Design review of an antibody Fv against a B box-type domain-containing protein

The target was a B box-type domain-containing protein from Clostridia.

Target sequence: MRIPVCDRCKTKDVSGVICRHCDTSYCYDCLDAHPPDMRLCPECEDFLCQECYQGMVKCDRKKKG

Starting Fv, numbered sequentially along each chain: VH: QVQLVQSGAEVKKPGSSVKVSCKASGGSIRDYVISWVRQAPGQGLEWMGWIDASNGNTNYAQKFQGRVIITADESSNTAYMELNSLKSEDTAVYYCAKDLSPSNEFRSPSFSIVQMIWGQGTMVTVSS VL: DIVLTQTPLSLPVSLGDQASISCRSSQSLLDSDGNDDLHWYLQKPGQSPKLLIYKRSILVSGVPDRFSGSGSGTDFTLKISRVEAEDLGVYFCSQEDDSGLVTFGAGTKLELK

Structure prediction before any mutation:
């Protein structure tokens, strides 16, 4: 797995989450400052960013292997 | 959608054992990590242990080591928790819960145990 | 063993109030990657607990935006901007350590005055 860059603060080598659908990446510090940016979906047990969540993208895509 | 349905309430005597079942639907238990959590009346939550049903590996809280046995049966899609040598302080609601391990965290977590989906609970009463 | 201390143990409110619930750990929850593995659950009367907040700030889908989580290291807070009747119940924080052992705070009961 490559180490992604936070799409908000551009910091490398920090921890964070990736949107399952669009691969938008946020570090945990930016998520603390902007809590709606990412949601945990119970069905797929993974993350959706706010745009994908608002765009009615469902958590039905499989995890990348 | 994954659901967990537990066996019914039990009344037990001190010194006996109880085995609570937790049947999964909406997916195969083989793919799950199942935790067991109990709650004495009017008290908080107490994690007992988990099983990784894919390989049978278990991890138990120190308090329950030696008294608890957690198992899974893929053919019935059911996890079980057995608590031995029951005492009155073991009176509680016992929950099974499917744990979460999301794959899209970077600088990846090594292990994450978060109870995402919970069974309805099983009341176990230990009285003489 | 990590101990989670929640304050207050009981929080009486009126509907529409802001509510704030604290969880303090006996050790820093910051793992080797800089993450805090601190989570929040709500248990409504007669129900199983349910996860509200994953890793201090990430809301579960379906949880209203009036909920928020914050904090780091040893001090964590759950806030509700305007309490509604459906928010009443007992809130628990939890953590898992590097060995996969889980502990819960004792709970905070959010109840009407």
């Amino acid at each position: 797995m490559r180490i992604p860059v936070c799409d908000r603060c551009k910091t490398k080598d920090v921890s964070g989450v990736i949107c399952r659908h669009c691969d938008t990446s946020y570090c945990y510090d930016c998520l603390d400052a902007h809590p709606p940016d990412m949601r945990l979906c119970p069905e797929c047990e993974d993350f959706l960013c706010q745009e994908c969540y608002q765009g009615m993208v469902k958590c039905d895509r499989k995890k990348k292997g | 959608q994954v659901q967990l349905v537990q066996s019914g309430a039990e009344v037990k005597k001190p010194g006996s054992s109880v085995k609570v079942s937790c049947k999964a639907s909406g997916g195969s238990i083989r793919d799950y990590v199942i935790s067991w959590v109990r709650q004495a009346p009017g008290q908080g939550l107490e994690w007992m242990g988990w099983i990784d049903a894919s390989n049978g590996n278990t991890n138990y809280a120190q308090k329950f080591q030696g008294r608890v046995i957690i198992t899974a049966d893929e053919s019935s899609n059911t996890a079980y928790m057995e608590l031995n040598s029951l005492k009155s302080e073991d009176t509680a609601v016992y929950y099974c819960a499917k744990d979460l391990s999301p794959s899209n965290e970077f600088r990846s977590p090594s292990f994450s145990i978060v109870q995402m989906i919970w069974g309805q609970g099983t009341m176990v009463t230990v009285s003489s | 063993d990590i101990v989670l201390t929640q304050t207050p143990l009981s929080l009486p409110v009126s509907l529409g109030d802001q509510a704030s619930i604290s969880c303090r750990s006996s050790q820093s929850l910051l793992d080797s990657d800089g993450n805090d593995d601190l989570h929040w659950y709500l248990q409504k009367p007669g129900q199983s607990p349910k996860l509200l907040i994953y890793k201090r700030s990430i809301l579960v889908s379906g949880v209203p935006d009036r909920f928020s989580g914050s904090g780091s290291g040893t001090d964590f807070t759950l806030k509700i901007s305007r309490v509604e009747a459906e928010d009443l119940g007992v809130y628990f924080c939890s953590q898992e350590d590097d060995s996969g052992l889980v502990t819960f705070g004792a709970g905070t009961k959010l109840e009407l005055k």

The structures were modelled, and every effect on binding is a prediction rather than a measurement.

The first mutant, VH p.Asp99Lys + p.Arg107Tyr + p.Met116Gly in CDR-H3, was predicted to favor binding. VH Arg107 had rested against target Asp13, Val14 and Ser15, whereas tyrosine lay against target Tyr28 and made a backbone hydrogen bond with target Met1. VH Phe106 also picked up target Met1 and Arg2. VH Gly116 gave up the methionine's packing with target Leu40 and Pro42, and VH position 99 only grazed target Glu45 with either side chain. No single change could take the credit, and all three entered the running best.

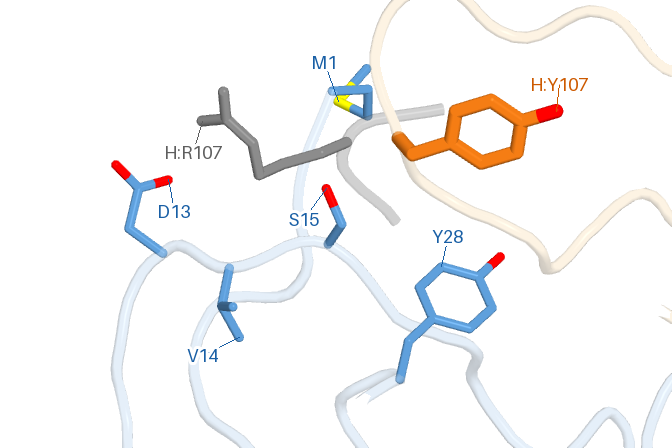
VH p.Arg107Tyr near target Met1, Asp13, Val14, Ser15 and Tyr28, with the old side chain gray, the new one orange and target residues blue. The close-ups each come from a single predicted structure, whose polar contacts are dashed; the text follows the consensus of the predictions, so the two can differ.

Next came VH p.Ser103Phe, which hurt predicted binding badly. The serine had hydrogen-bonded to target Asp46, but phenylalanine has no hydroxyl and hardly reached the target. Neighboring VH Asn104 also lost backbone hydrogen bonds with target Ile18 and Asp46, suggesting that the ring unsettled this stretch of loop. Serine stayed.

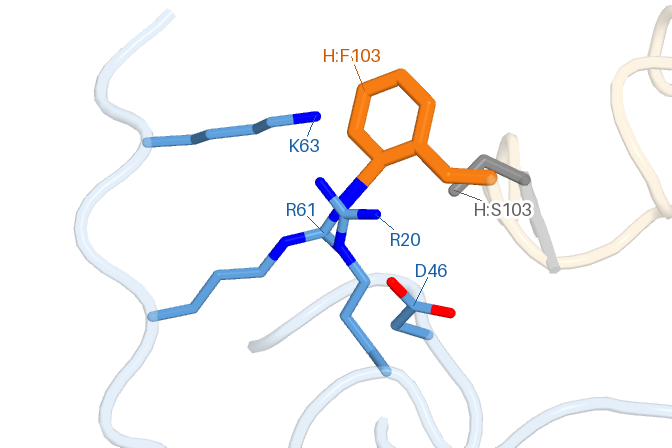
VH p.Ser103Phe with target Arg20, Asp46, Arg61 and Lys63.

Following VH p.Pro102Asp + p.Phe106Leu, the complex showed greatly impaired predicted binding. VH Pro102 had lain against target Asp46 and Phe47, and VH Phe106 against target Met1, Arg2, Ile3 and Ile18. The mutant could not be placed reliably, so its contacts were unknown. Charge repulsion near target Asp46 and loss of aromatic packing were both plausible, and neither change was kept.

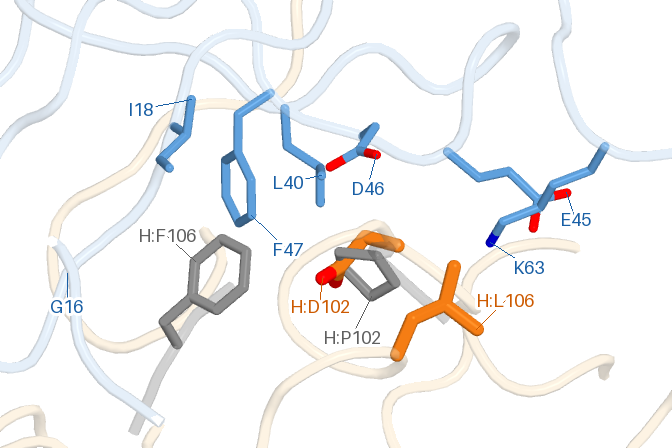
VH p.Pro102Asp + p.Phe106Leu laid onto the earlier pose, near target Gly16, Ile18, Asp46 and Phe47.

Within the binding loops, VH p.Leu100Arg + VL p.Leu59Ala was predicted to disfavor binding strongly. VH Leu100 had covered target Leu40 and Glu45, while VL Leu59 had leaned on target Arg39 and paired its backbone with target Leu40. No trustworthy model of the complex emerged. Both changes gave up a leucine's nonpolar surface, which may have mattered, and the pair was dropped.

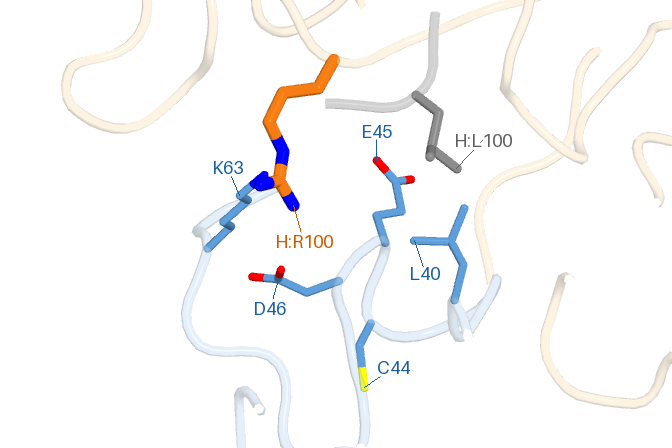
VH p.Leu100Arg superimposed on the earlier pose, near target Leu40, Cys44, Glu45 and Asp46.

The next mutant was VL p.Ser57Pro + p.Leu59Tyr, in CDR-L2. It helped predicted binding. VL Pro57 traded the serine's hydrogen bond to target Asp32 for packing against Leu31 and Asp32, in a helical part of the target. VL Tyr59 kept the leucine's contacts and extended to target Pro35, although VL Ile58 lost touch with target Arg39. Aromatic rings often stack well on proline, which may explain part of the gain. Both changes joined the running best.

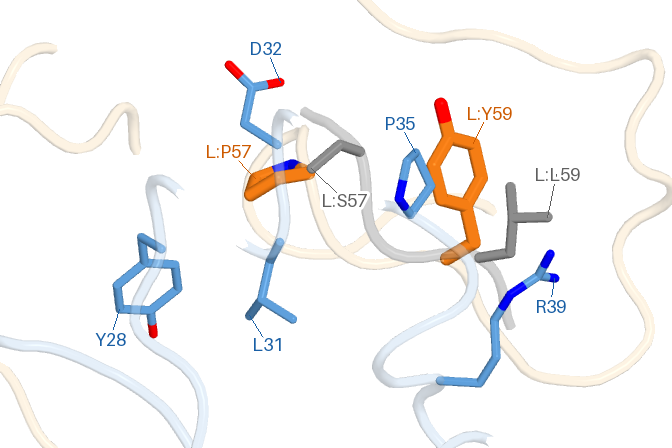
VL p.Ser57Pro + p.Leu59Tyr with target Tyr28, Leu31, Asp32, Pro35 and Arg39.

After VH p.Tyr107Arg, a return to the starting residue, modelled binding improved. Both residues made the backbone hydrogen bond with target Met1, but in this comparison only arginine packed against target Tyr28, so the tyrosine's earlier contact there appeared unsteady. A long cationic side chain can sit favorably on an aromatic ring. Arginine was carried forward, and the first mutant's gain now seemed to stem from VH position 99, 116 or both.

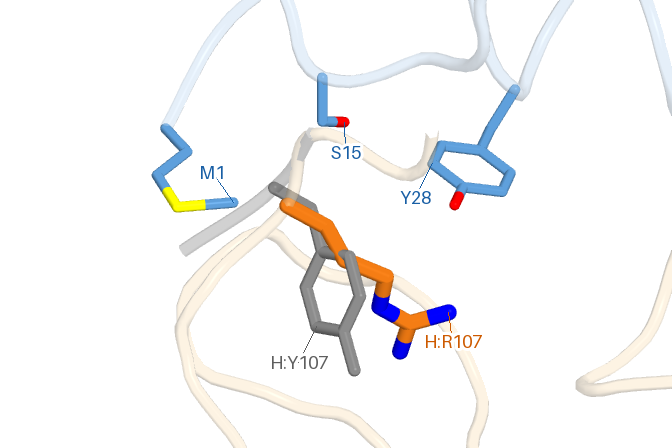
VH p.Tyr107Arg with target Met1, Ser15 and Tyr28.

VL p.Asp33Trp, within CDR-L1, was predicted to disfavor binding. The aspartate had formed a salt bridge with target Arg2 and touched target Ser15. Tryptophan lay against target Asp13 and Ser15, but that packing apparently did not repay the lost charge pair. VH Phe106 also left target Met1, and the running best kept its aspartate.

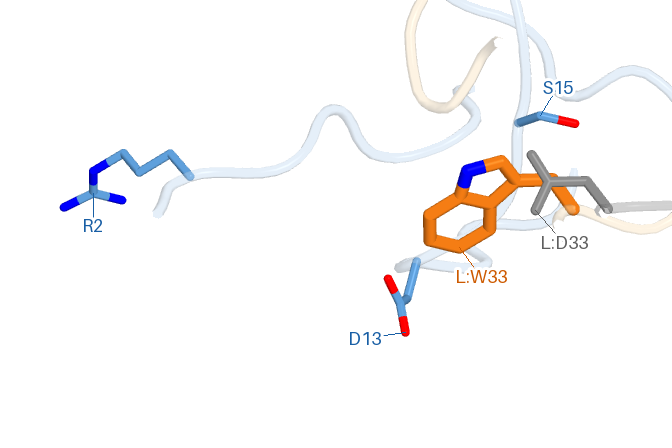
VL p.Asp33Trp with target Arg2, Asp13 and Ser15.

Then came VH p.Phe106Leu + VL p.Tyr54Leu, which hurt computed binding severely. VL Leu54 still met target Leu40 and Phe47, as the tyrosine had. VH Leu106, however, held no lasting contact, giving up the target's N-terminal residues, Ile18 and the backbone bond to Gly16. VH Asn104 also came unpaired from target Ile18. This pointed toward the missing phenylalanine without isolating it, and both changes were discarded.

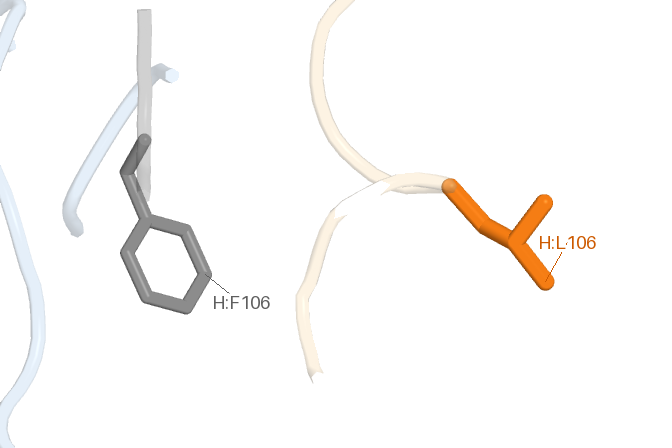
VH p.Phe106Leu with the old binder laid onto the new pose and no target residue close enough to draw.

Following VH p.Pro102Val + VL p.Pro57Ser + VL p.Tyr59Leu, predicted binding was much weaker. VH Val102 kept target Phe47 but touched target Glu45 in place of Asp46, and VH Ser103 lost its hydrogen bond to that aspartate. VL Ser57 exchanged the proline's helix packing for its old bond to target Asp32, and VL Leu59 no longer reached target Pro35. Either loop could have contributed, and the running best stood.

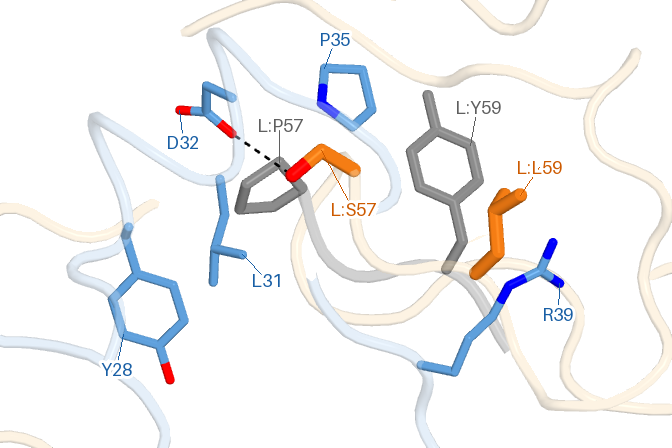
VL p.Pro57Ser + p.Tyr59Leu with target Tyr28, Leu31, Asp32, Pro35 and Arg39.

VH p.Ser101Lys + VL p.Asn35Asp, in the binding region, was computed to disfavor binding strongly. VH position 101 only brushed target Glu45 before and after, and VL Asp35 kept the asparagine's hydrogen bond to target Ser15 and packing with target Tyr28. These local contacts did not explain the loss. Elsewhere, VH Phe106 shifted from target Met1 and Arg2 toward Pro4, Val14 and Ser15. Neither change was retained.

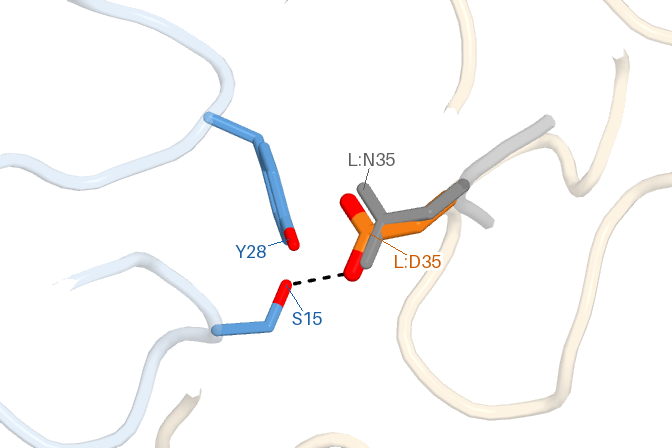
VL p.Asn35Asp with target Ser15 and Tyr28.

Next was VH p.Ser103His + VH p.Glu105Tyr + VL p.Ser61Asp. It hurt predicted binding. VH His103 touched target Arg20 and held target Asp46 through a backbone bond rather than the serine's hydroxyl. VH Tyr105 found no stable partner where glutamate had bonded to target Tyr28 and lain against target Phe47. VL Asp61 kept its backbone pairing with target Leu40 and added target Arg39 and Tyr53, but VH Asn104 let go of target Ile18. The CDR-H3 losses probably outweighed the additions, and the mutant was set aside.

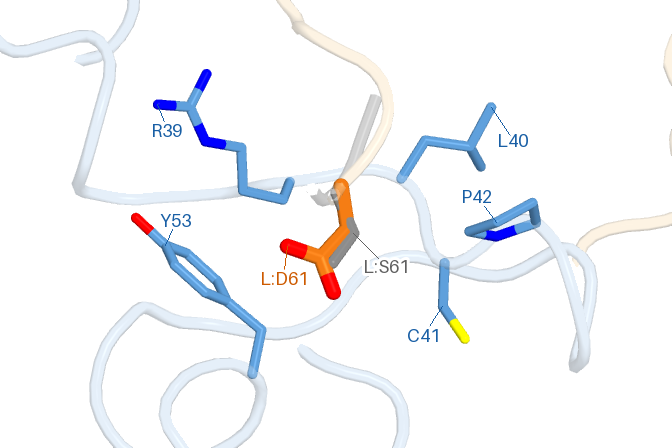
VL p.Ser61Asp with target Arg39, Leu40, Cys41, Pro42 and Tyr53.

With VL p.Tyr59Leu alone, the complex showed impaired predicted binding. Leucine preserved the contact with target Arg39 and the backbone bond to target Leu40 but fell short of target Pro35, and VH Arg107 lost target Tyr28. This single reversal supported a contribution from the tyrosine itself, probably through its longer reach, and tyrosine remained.

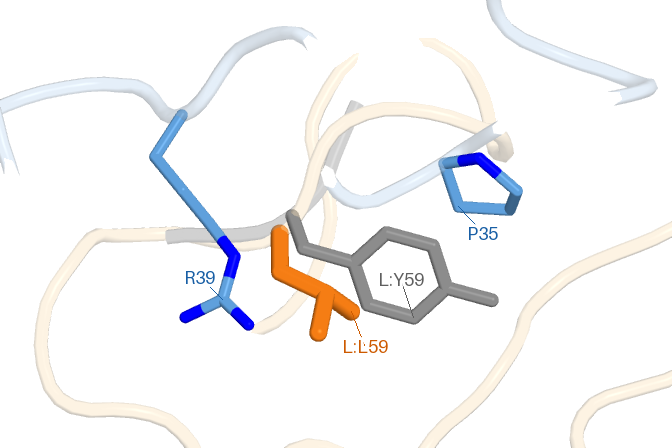
VL p.Tyr59Leu with target Pro35 and Arg39.

Within CDR-H3, VH p.Leu100Val + p.Glu105Tyr + p.Arg107Met was expected to disfavor binding heavily. VH Val100 still met target Leu40 and Glu45. VH Tyr105 touched target Met1 and Phe47 but lacked the glutamate's bond to target Tyr28, while VH Met107 kept neither of the arginine's partners, target Met1 and Tyr28. VH Asn104 again lost backbone bonds with target Ile18 and Asp46. The loop seemed to have loosened broadly, and none of the changes was adopted.

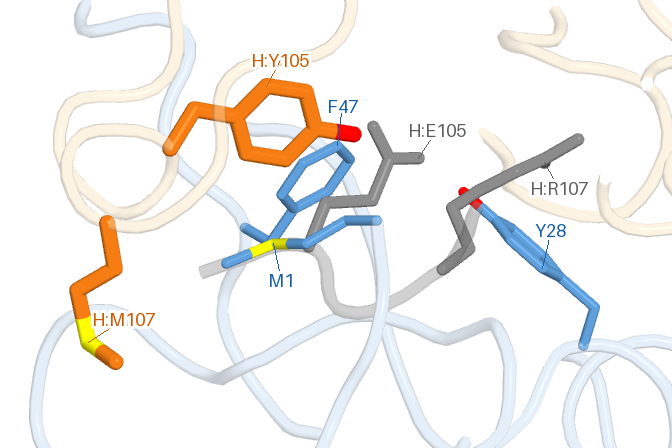
VH p.Glu105Tyr + p.Arg107Met with target Met1, Tyr28 and Phe47, the old binder laid onto the new pose.

The following mutant, VH p.Leu100Ile, hurt modelled binding. Isoleucine contacted target Leu40 and Glu45 just as leucine had, so the immediate partners offered no explanation. Branching nearer the backbone may have nudged the loop, since VH Phe106 moved from target Met1, Arg2 and Ile3 to Pro4, Val14 and Ser15. Leucine was kept.

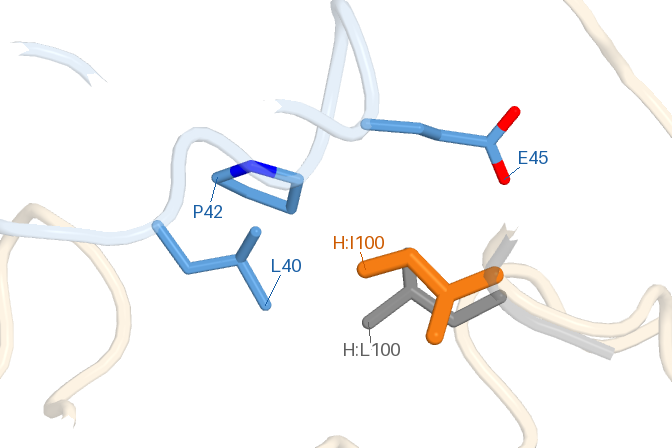
VH p.Leu100Ile with target Leu40, Pro42 and Glu45.

Following VH p.Ser101Thr, predicted binding fell sharply. Both residues merely skimmed target Glu45, yet VH Asn104 lost a hydrogen bond to the backbone of target Ile18, and VH Phe106 left target Met1 and Arg2. The earlier lysine-containing mutant had shown the same losses, suggesting that this serine supported the loop's shape. The running best was unchanged.

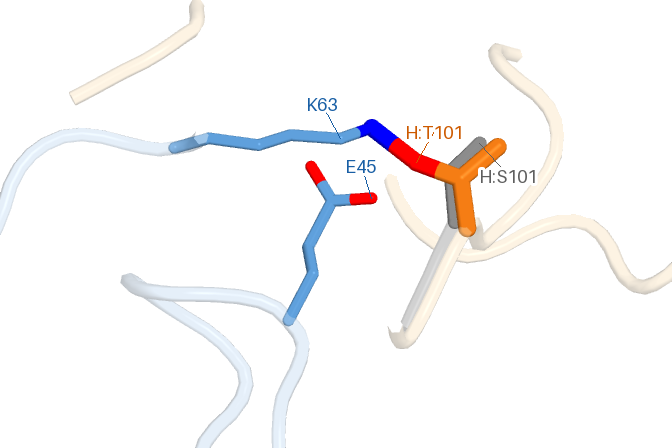
VH p.Ser101Thr with target Glu45 and Lys63.

VH p.Leu100Ile + VL p.Tyr59Asn, within the binding loops, was predicted to disfavor binding greatly. VH Ile100 retained the leucine's partners and added target Pro42. VL Asn59 kept the backbone bond with target Leu40 but lost the tyrosine's packing with target Pro35 and Arg39. The drop exceeded that for isoleucine alone, consistent with an extra cost from the short polar side chain. Neither change was taken up.

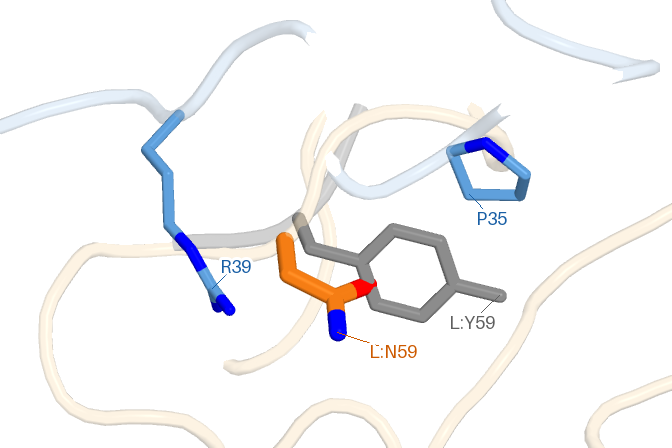
VL p.Tyr59Asn with target Pro35 and Arg39.

The overall best design carried VH p.Asp99Lys + VH p.Met116Gly + VL p.Ser57Pro + VL p.Leu59Tyr. It was predicted to bind far better than the starting Fv, through a confidently modelled interface.

Final sequence: VH: QVQLVQSGAEVKKPGSSVKVSCKASGGSIRDYVISWVRQAPGQGLEWMGWIDASNGNTNYAQKFQGRVIITADESSNTAYMELNSLKSEDTAVYYCAKKLSPSNEFRSPSFSIVQGIWGQGTMVTVSS VL: DIVLTQTPLSLPVSLGDQASISCRSSQSLLDSDGNDDLHWYLQKPGQSPKLLIYKRPIYVSGVPDRFSGSGSGTDFTLKISRVEAEDLGVYFCSQEDDSGLVTFGAGTKLELK

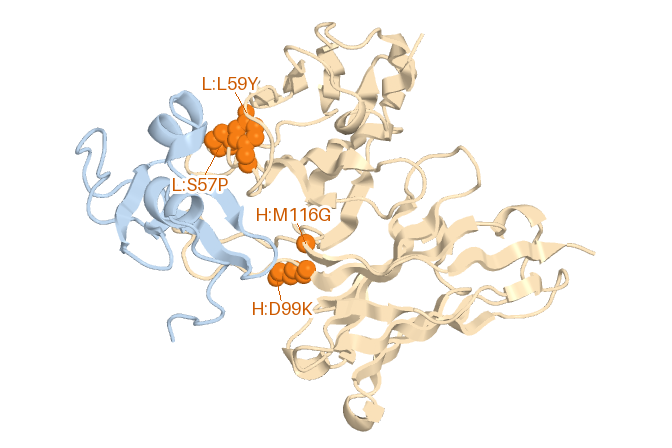
The whole final complex, with the target pale blue, the binder pale orange and side chains that differ from the start as orange spheres.

The predictions favored a binder that paired its backbone with the target's strands, using VH Asn104 and Phe106 at target Ile18 and Gly16, and VL Tyr59 and Ser61 at target Leu40. The clearest side-chain preferences were tyrosine at VL 59 to reach target Pro35, arginine at VH 107 against target Tyr28, leucine at VH 100 against target Leu40, a small hydroxyl at VH 103 for target Asp46, serine at VH 101, and an acid at VL 33 for target Arg2. Support for VH Pro102, Glu105 and Phe106, for VL Pro57, and for VH Lys99 and Gly116 came only from combined changes. Salt bridges from VH Lys98, VL Arg56 and VL Asp65 to target Glu45, Asp32 and Arg39, respectively, were present but untested.

The models argued against bulky aromatics at VH 103 or VL 33, beta-branched residues at VH 100 or 101, and smaller side chains at VL 59. Even conservative CDR-H3 changes carried a predicted cost, and the recurring warning signs were VH Asn104 loosening from target Ile18 and VH Phe106 slipping off the target's N-terminus.